User: The target is a STAS-like domain-containing protein from Bacteroidales, possibly just one domain of it, and the binder is a nanobody.

Target sequence: MVFTIATDYSIVTGLRHCDVSECSGEDFYHKKLNQAFAEAYQEKDKLTLVLDGVLGGYTPSFLDEAIGNLVYDFGLKTVKQYLEIVSRRESQWLVLINERTYPTWEERRKNGNKPMVTDNHPAWYRLTDEGLVCKVWLQK

Starting nanobody: QVQLQESGGGLVQPGGSLRLSCAASGSISGYTFLGWYRQPPGKQREWVATIIDQDKLVYADSVKGRFAISRDNAKNTVYLQMNDLKPEDTAVYYCNAAGWDSRSWGQGTQVTVSS

The predicted pose of the binder on its target:
């Protein structure tokens, strides 16, 4: 299962949160990435997330927020099992994710340090002890 | 936002060396990403090298072992040392500084590698 940010979401991406830009990492997570990953998880398939093709590249906070929320909702072990990230033209994003986003957000998850939401979002999936649950976990 | 100005470009023969400088209008010590991109003639801009978190150096495969990125926080300057230059390194080189929520670009400096 392949998701290409530039074609399946937006050719231009913004900053970390909805209250400071359109097409933010928060917006991308809640509109697209959560559902795509949850589907791959349920079907026991891998989600291949393609980063190449976005005009002007990314701000680091866009990727950190989107992938970080995924780690928070599913746990790092599950994310690494079902997610493959492809960044052929800019391998620096793989370094950011593997060395900063993954460990930082797994620590946040373990400590219960909730993500910030700056907009109200429809229900999204989280992997709990009771399995995959879809509800509104956080409000603005 | 910091303003960035590149210098040190020019014409050089294959196998030669150049050092690019990127002077910042303010402190660079707070930027998570300090980097270089290039735009070859008739091609899209491509990533070259980045310093992440002040000390982690990452390079595109095409320049590994030939280019070295560095910085001097006291001078608010980022450098790109380019050795063993090849014609395919011909491009306008752009400096980039990014925090988590911001990016600043320089205006570019032309590097031309030809015999």
């Amino acid at each position: 299962m392949v998701f290409t940010i530039a074609t399946d979401y937006s050719i231009v991406t913004g900053l970390r949160h909805c209250d400071v830009s359109e097409c933010s990492g928060e917006d991308f997570y809640h509109k697209k990435l959560n559902q795509a990953f949850a589907e791959a998880y349920q079907e026991k398939d891998k989600l291949t997330l393609v980063l190449d093709g976005v005009l002007g590249g990314y701000t680091p906070s866009f990727l950190d927020e989107a992938i970080g929320n995924l780690v928070y909702d599913f746990g790092l072990k599950t994310v690494k099992q079902y997610l493959e990230i492809v960044s052929r033209r800019e391998s620096q994003w793989l370094v950011l994710i593997n060395e900063r986003t993954y460990p930082t957000w797994e620590e946040r998850r373990k400590n219960g340090n909730k993500p910030m939401v700056t907009d109200n979002h429809p229900a999204w999936y989280r992997l709990t002890d009771e399995g995959l649950v879809c509800k509104v976990w956080l409000q603005k | 936002q910091v303003q960035l100005q590149e210098s040190g470009g020019g014409l050089v023969q294959p196998g030669g060396s150049l050092r690019l400088s990127c002077a910042a209008s303010g402190s660079i010590s707070g930027y998570t990403f300090l980097g270089w991109y290039r735009q070859p003639p008739g091609k899209q801009r491509e990533w070259v090298a980045t310093i992440i978190d002040q000390d982690k150096l990452v390079y595109a495969d095409s320049v590994k072992g030939r280019f070295a990125i560095s910085r001097d926080n006291a001078k608010n300057t980022v450098y790109l040392q380019m050795n063993d230059l090849k014609p395919e390194d011909t491009a306008v080189y752009y400096c980039n500084a990014a925090g988590w929520d911001s990016r600043s670009w320089g205006q570019g400096t032309q590097v031309t590698v030809s015999s």

How does this design sit on the target?

Expert: All structures and binding changes here are computed, not measured. Numbering is sequential along each chain, with no antibody scheme.

In the binder's CDR3, Trp100 lies against target Pro60, Ser61, Asp64, Leu96 and Arg100. Its backbone and neighbouring Asp101 hydrogen-bond to target Ser61, while binder Arg103 bonds to the backbone of target Gly56 and Tyr58.

CDR1's Phe33 rests on target Pro60, Trp93 and Leu96. In CDR2, Ile52 and Val58 cover target Val95, Lys56 meets target Glu99, and Asp53 forms a salt bridge with target Arg100. Binder Thr50 and framework residues Tyr37 and Trp47 all hydrogen-bond to target Gln92.

User: Is p.Ala98Tyr predicted to make this a better binder?

Expert: No, it comes out about the same. Ala98 in CDR3 has no lasting target contact, whereas tyrosine reaches target Thr59, Pro60 and Trp93. That extra packing brings no evident benefit, so the starting design remains the running best.

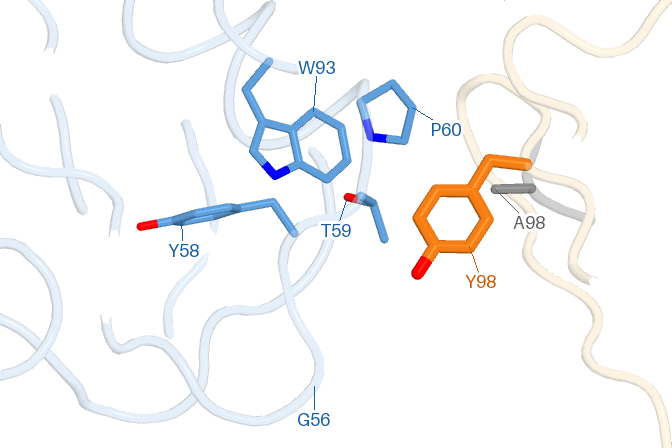
The p.Ala98Tyr edit near target Thr59, Pro60 and Trp93, with the old side chain gray, the new one orange and target residues blue. Throughout, dashed lines are the polar contacts of just the one model drawn; only those that persist from model to model count as bonds in the text.

User: Should p.Lys56Ser + p.Arg103Asn bind worse than the running best?

Expert: Yes, it is predicted to bind worse. Ser56 hydrogen-bonds to target Glu99 where lysine packed, but Asn103 loses arginine's bonds to the target backbone and only grazes target Thr59. Binder Trp100 also loses its backbone-to-backbone bond with target Ser61 and its contact with target Leu96. A loosened CDR3 may be responsible, though the edits cannot be separated.

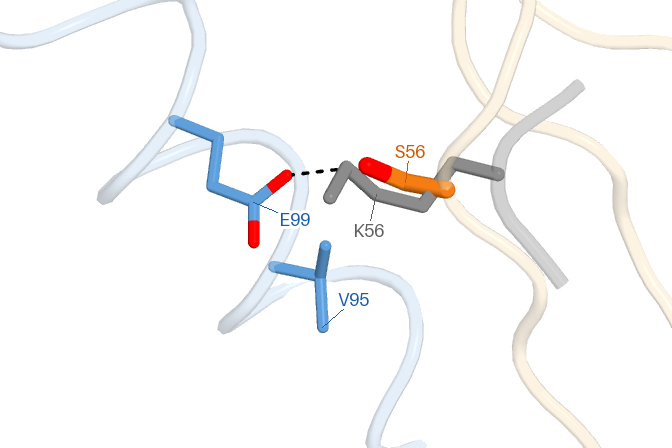
The p.Lys56Ser edit with target Val95 and Glu99.

User: Describe the change in predicted affinity from p.Thr50Ser + p.Tyr59Pro.

Expert: Predicted affinity holds steady. Both sites are in CDR2. Serine keeps a hydroxyl and the hydrogen bond to target Gln92, while proline gives up only a faint contact with target Ser91. The running best is unchanged.

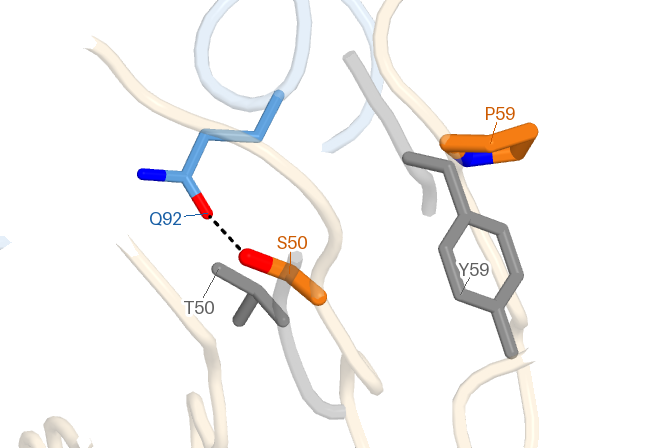
The p.Thr50Ser + p.Tyr59Pro edits with target Gln92.

User: Does p.Asp53Pro improve predicted binding?

Expert: No, it makes it far worse. Aspartate packs against target Arg100 and pairs with its positive charge, while uncharged proline scarcely reaches it. The lost salt bridge is the likely cause, although proline may also strain CDR2.

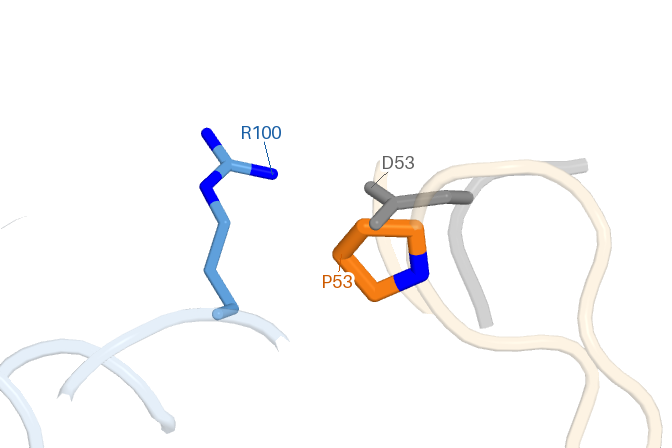
The p.Asp53Pro edit with target Arg100.

User: Would you expect p.Tyr59Lys to bind worse than the running best?

Expert: No, it is expected to bind about equally. Tyrosine just brushes target Ser91, and lysine finds no stable partner. With proline also tolerated, binder position 59 seems peripheral. The starting design stays.

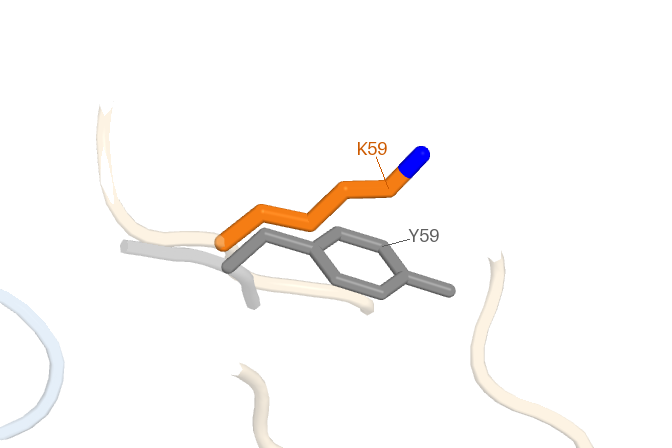
The p.Tyr59Lys edit, with no target residue close enough to draw.

User: What happens to predicted affinity with p.Ile52Val + p.Ala98Gln?

Expert: Predicted affinity rises, and this variant becomes the running best. The smaller Val52 still covers target Val95, and Gln98 lightly touches target Tyr58, Thr59 and Pro60. Binder Thr32 now packs against target Pro60, and binder Thr50 against target Gln92. The interface may settle more snugly, but neither edit can be credited alone.

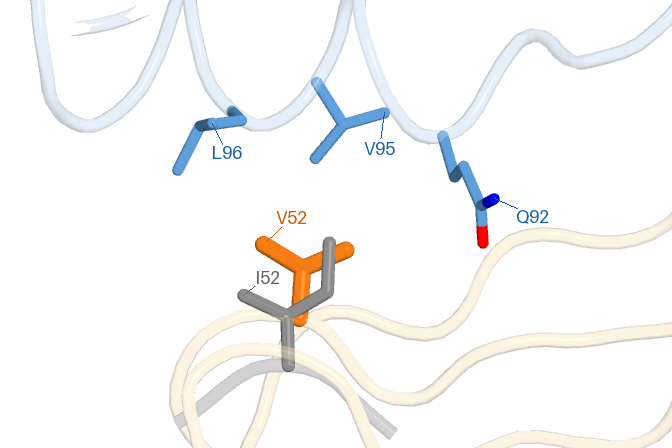
The p.Ile52Val edit with target Gln92, Val95 and Leu96.

User: Does p.Trp100Phe + p.Arg103Ile make a better binder in the predictions?

Expert: No, a far worse one. Phe100 keeps contact and a backbone hydrogen bond with target Ser61, but loses the backbone-to-backbone bond and tryptophan's packing on target Pro60, Asp64 and Arg100. Ile103 rests on target Thr59 and has no side-chain donor to replace arginine's bonds. Binder Thr50's bond to target Gln92 also goes. The smaller ring plausibly covers too little, though both edits may contribute.

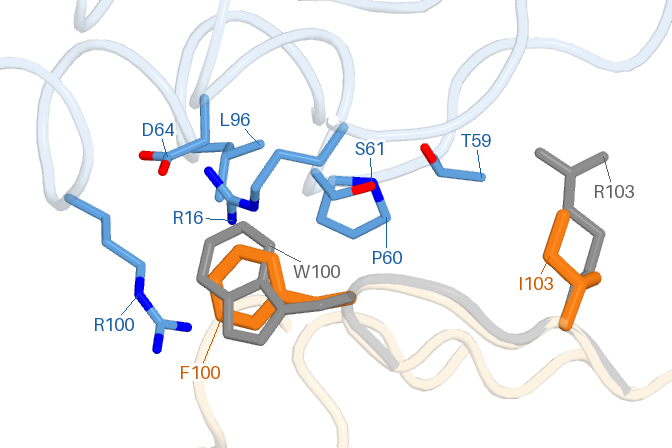
The p.Trp100Phe + p.Arg103Ile edits with target Thr59, Pro60, Ser61, Asp64 and Arg100.

User: In deciding what to keep, should we expect p.Thr32Ser + p.Thr50Ile to bind worse than the running best?

Expert: Yes, far worse, and the prediction gives no reliable bound arrangement. Beforehand, Thr32 in CDR1 touches target Pro60 and Thr50 hydrogen-bonds to target Gln92. The edits remove a methyl group from the first and the hydroxyl from the second, but there are no trustworthy new contacts to show which matters.

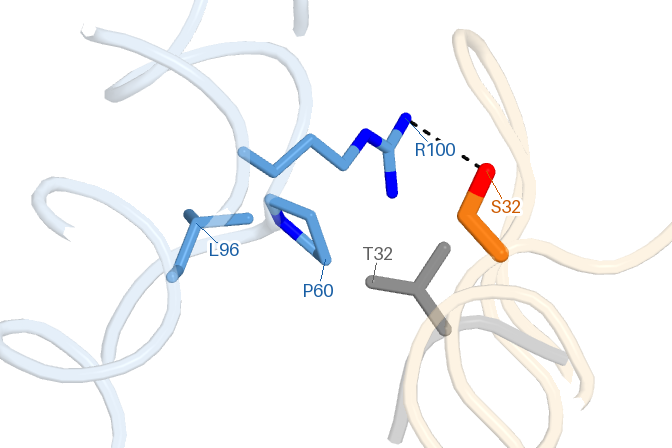
The p.Thr32Ser edit with target Pro60, Leu96 and Arg100.

User: Describe the effect of p.Thr32Leu on predicted affinity.

Expert: Predicted affinity rises, making this the running best. Leucine sits against target Pro60 as threonine did, and its larger, nonpolar side chain probably suits that ring better. The gain comes even though binder Thr50 loses its hydrogen bond to target Gln92.

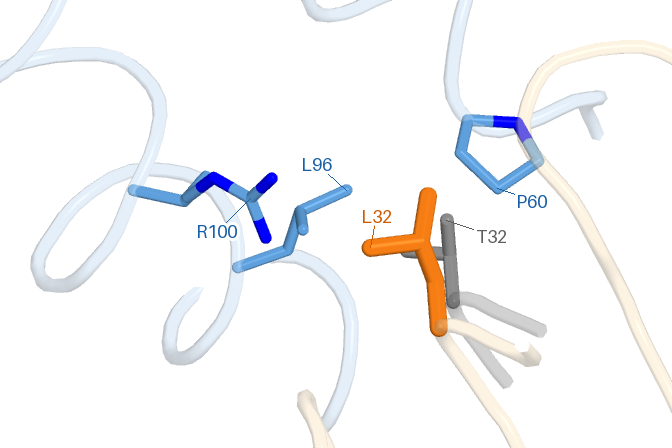
The p.Thr32Leu edit with target Pro60, Leu96 and Arg100.

User: Is p.Lys56Asn predicted to bind better?

Expert: No, it is essentially no different. Lysine lies against target Val95 and Glu99, and asparagine keeps only Val95. A positive charge beside that glutamate apparently adds little. The running best keeps lysine.

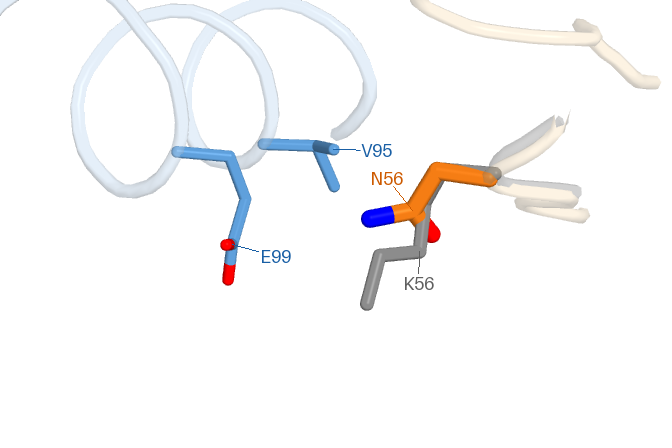
The p.Lys56Asn edit with target Val95 and Glu99.

User: Should p.Gly99Asp bind worse than the running best?

Expert: No, the prediction is about the same, and the edit is not kept. Glycine and aspartate both merely skim target Pro60, so the added charge seems to have no partner at this CDR3 position.

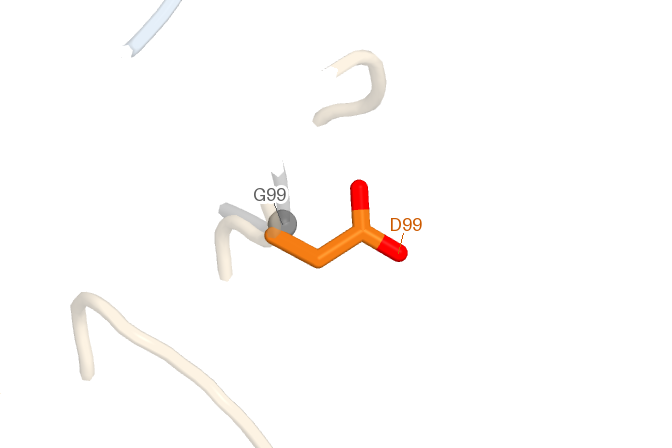
The p.Gly99Asp edit, with no target residue close enough to draw.

User: How does predicted affinity respond to p.Gly99Ser?

Expert: It holds steady. Serine has the same marginal contact with target Pro60, suggesting that the loop does not need glycine's flexibility here. The running best stands.

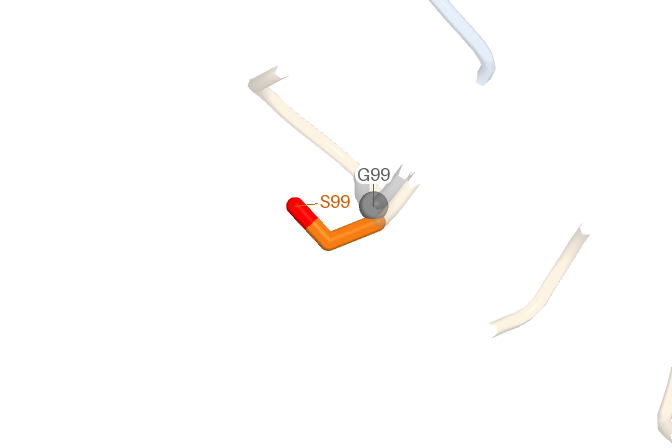
The p.Gly99Ser edit, with no target residue near enough to show.

User: Does p.Gly99Arg + p.Asp101Arg make a better binder, as modelled?

Expert: No, a much worse one. Arg99 still only grazes target Pro60. Arg101 loses aspartate's hydrogen bond to target Ser61 and brings a positive charge close to target Arg16, while binder Trp100 loses contact with target Arg100. Repulsion and the missing bond make position 101 the likelier cause, though that edit is not isolated.

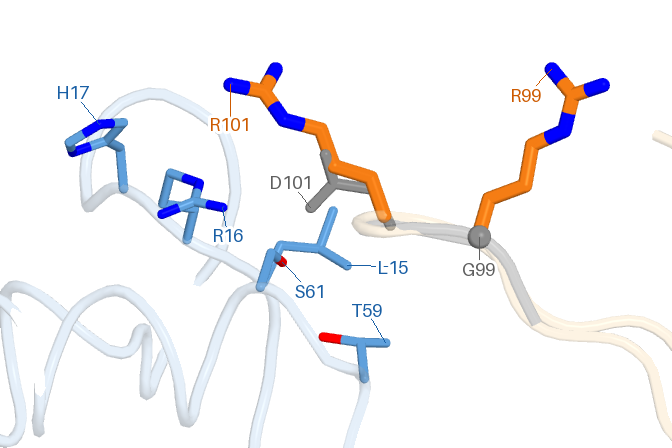
The p.Gly99Arg + p.Asp101Arg edits with target Arg16, Thr59 and Ser61.

User: Is p.Lys56Asp + p.Gly99Ser expected to fall below the running best?

Expert: No, its predicted binding is about level. Asp56 keeps lysine's contacts with target Val95 and Glu99, despite sharing the glutamate's charge, and Ser99 again skims target Pro60. Perhaps surrounding water softens the repulsion. Neither edit is carried forward.

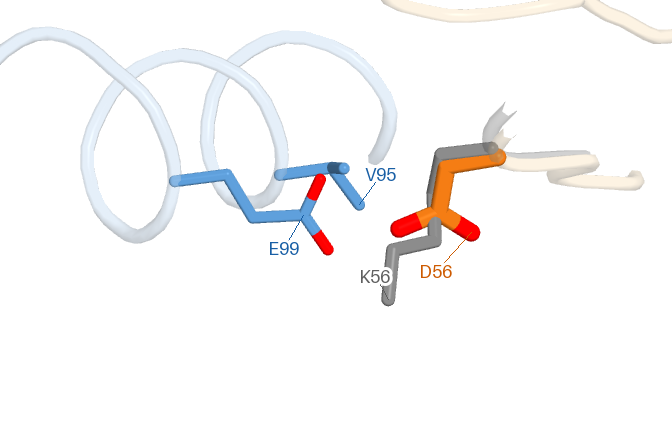
The p.Lys56Asp edit with target Val95 and Glu99.

User: Describe the change in predicted affinity from p.Thr50Trp + p.Tyr59Arg.

Expert: Predicted affinity falls sharply. Trp50 extends beyond target Gln92 to Trp93, but binder Phe33 loses contact with both, and binder Tyr37 loses its hydrogen bond to target Glu90. Arg59 makes no lasting contact. Since position 59 tolerates other replacements, crowding by the large ring is the more plausible explanation.

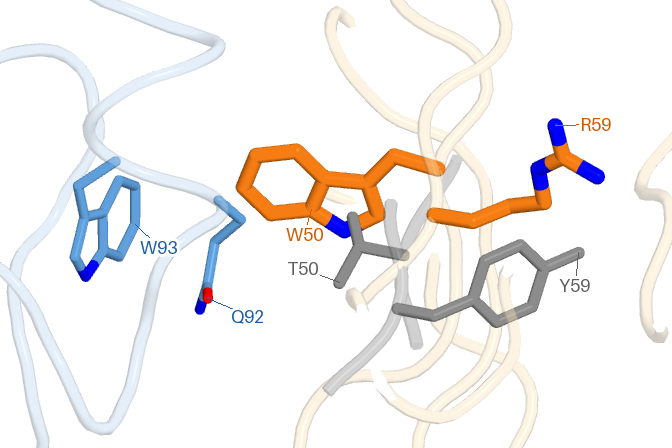
The p.Thr50Trp + p.Tyr59Arg edits with target Gln92 and Trp93.

User: Does p.Phe33Met make this a better binder in the predictions?

Expert: Yes, and it becomes the running best. In the previous one, phenylalanine touches target Gln92, Trp93 and Leu96. Methionine keeps Gln92 and Trp93, while binder Leu32 picks up target Leu96 and binder Val58 gains target Gln92. A flexible side chain may let its neighbours fit more closely, offsetting the loss of binder Tyr37's bond to target Glu90.

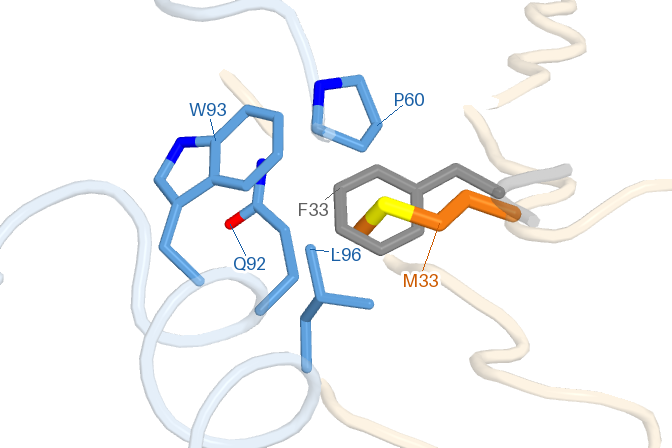
The p.Phe33Met edit with target Pro60, Gln92, Trp93 and Leu96.

User: Should p.Val58Leu bind worse than the running best?

Expert: Yes, it is predicted to. Leucine keeps valine's contacts with target Gln92 and Val95 but loses target Ser91, and binder Val52 slips off target Leu96. Gains elsewhere, including binder Tyr37's restored bond to target Glu90, do not compensate. Compact valine probably fits this helix surface better.

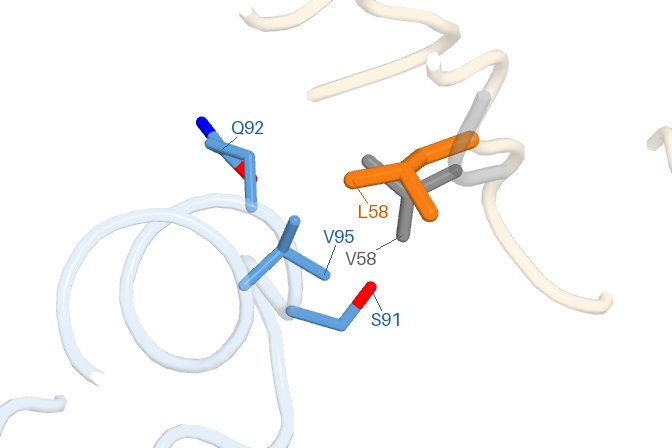
The p.Val58Leu edit with target Ser91, Gln92 and Val95.

User: What does p.Gly99Leu + p.Arg103Gln do to predicted affinity?

Expert: It holds steady, so the running best is unchanged. Leu99 hardly meets target Pro60. Gln103 gives up arginine's bond to the backbone of target Gly56, while binder Gln98 gains one to the backbone of target Tyr58, possibly compensating. Arg103 therefore looks replaceable here, so its loss need not explain the earlier declines.

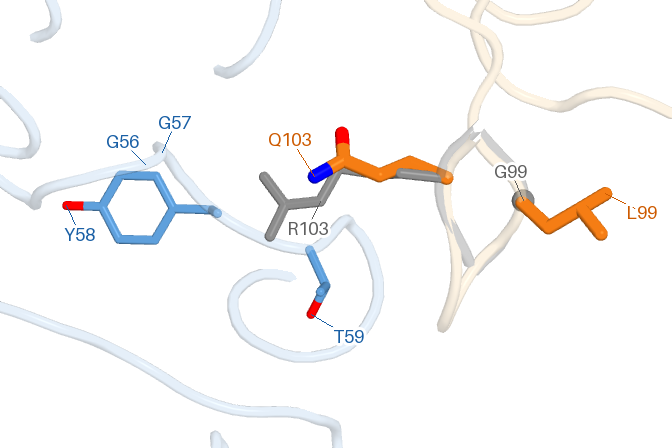
The p.Gly99Leu + p.Arg103Gln edits with target Gly56, Gly57, Tyr58 and Thr59.

User: Which design is best overall?

Expert: The one carrying p.Thr32Leu + p.Phe33Met + p.Ile52Val + p.Ala98Gln. It is predicted to bind far better than the starting design, and its interface is modelled with confidence.

Final nanobody: QVQLQESGGGLVQPGGSLRLSCAASGSISGYLMLGWYRQPPGKQREWVATIVDQDKLVYADSVKGRFAISRDNAKNTVYLQMNDLKPEDTAVYYCNAQGWDSRSWGQGTQVTVSS

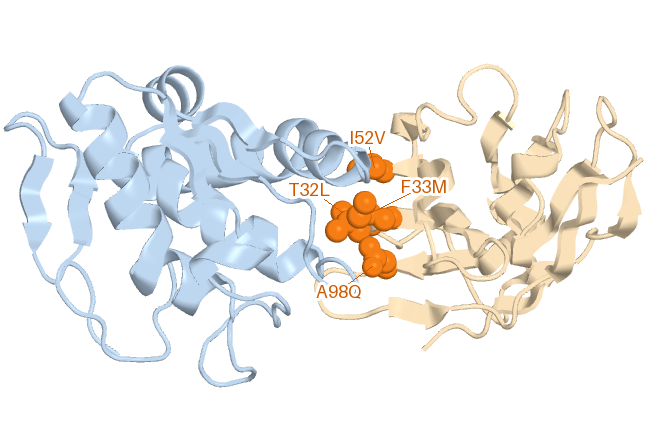
The whole final complex, with the target pale blue, the binder pale orange and side chains that differ from the start as orange spheres.

User: What does this target want from a binder?

Expert: The predictions favor close nonpolar packing across target Pro60, Trp93, Val95 and Leu96. On the binder, that means leucine at 32, flexible methionine at 33 and compact valine at 58, with Val52 and Gln98 supported as a pair. Binder position 50 appears to suit a small side chain such as threonine or serine, facing target Gln92 alongside framework Tyr37 and Trp47.

They also favor keeping binder Asp53 paired with target Arg100. Binder Trp100 and Asp101 look worth preserving around target Ser61, although each was only replaced alongside another edit. Binder positions 56, 59 and 99 accept varied side chains with little predicted change.

The changes to avoid are proline at binder position 53, leucine at 58 and, less certainly, bulk at 50, a smaller ring at 100 or a positive charge at 101 near target Arg16.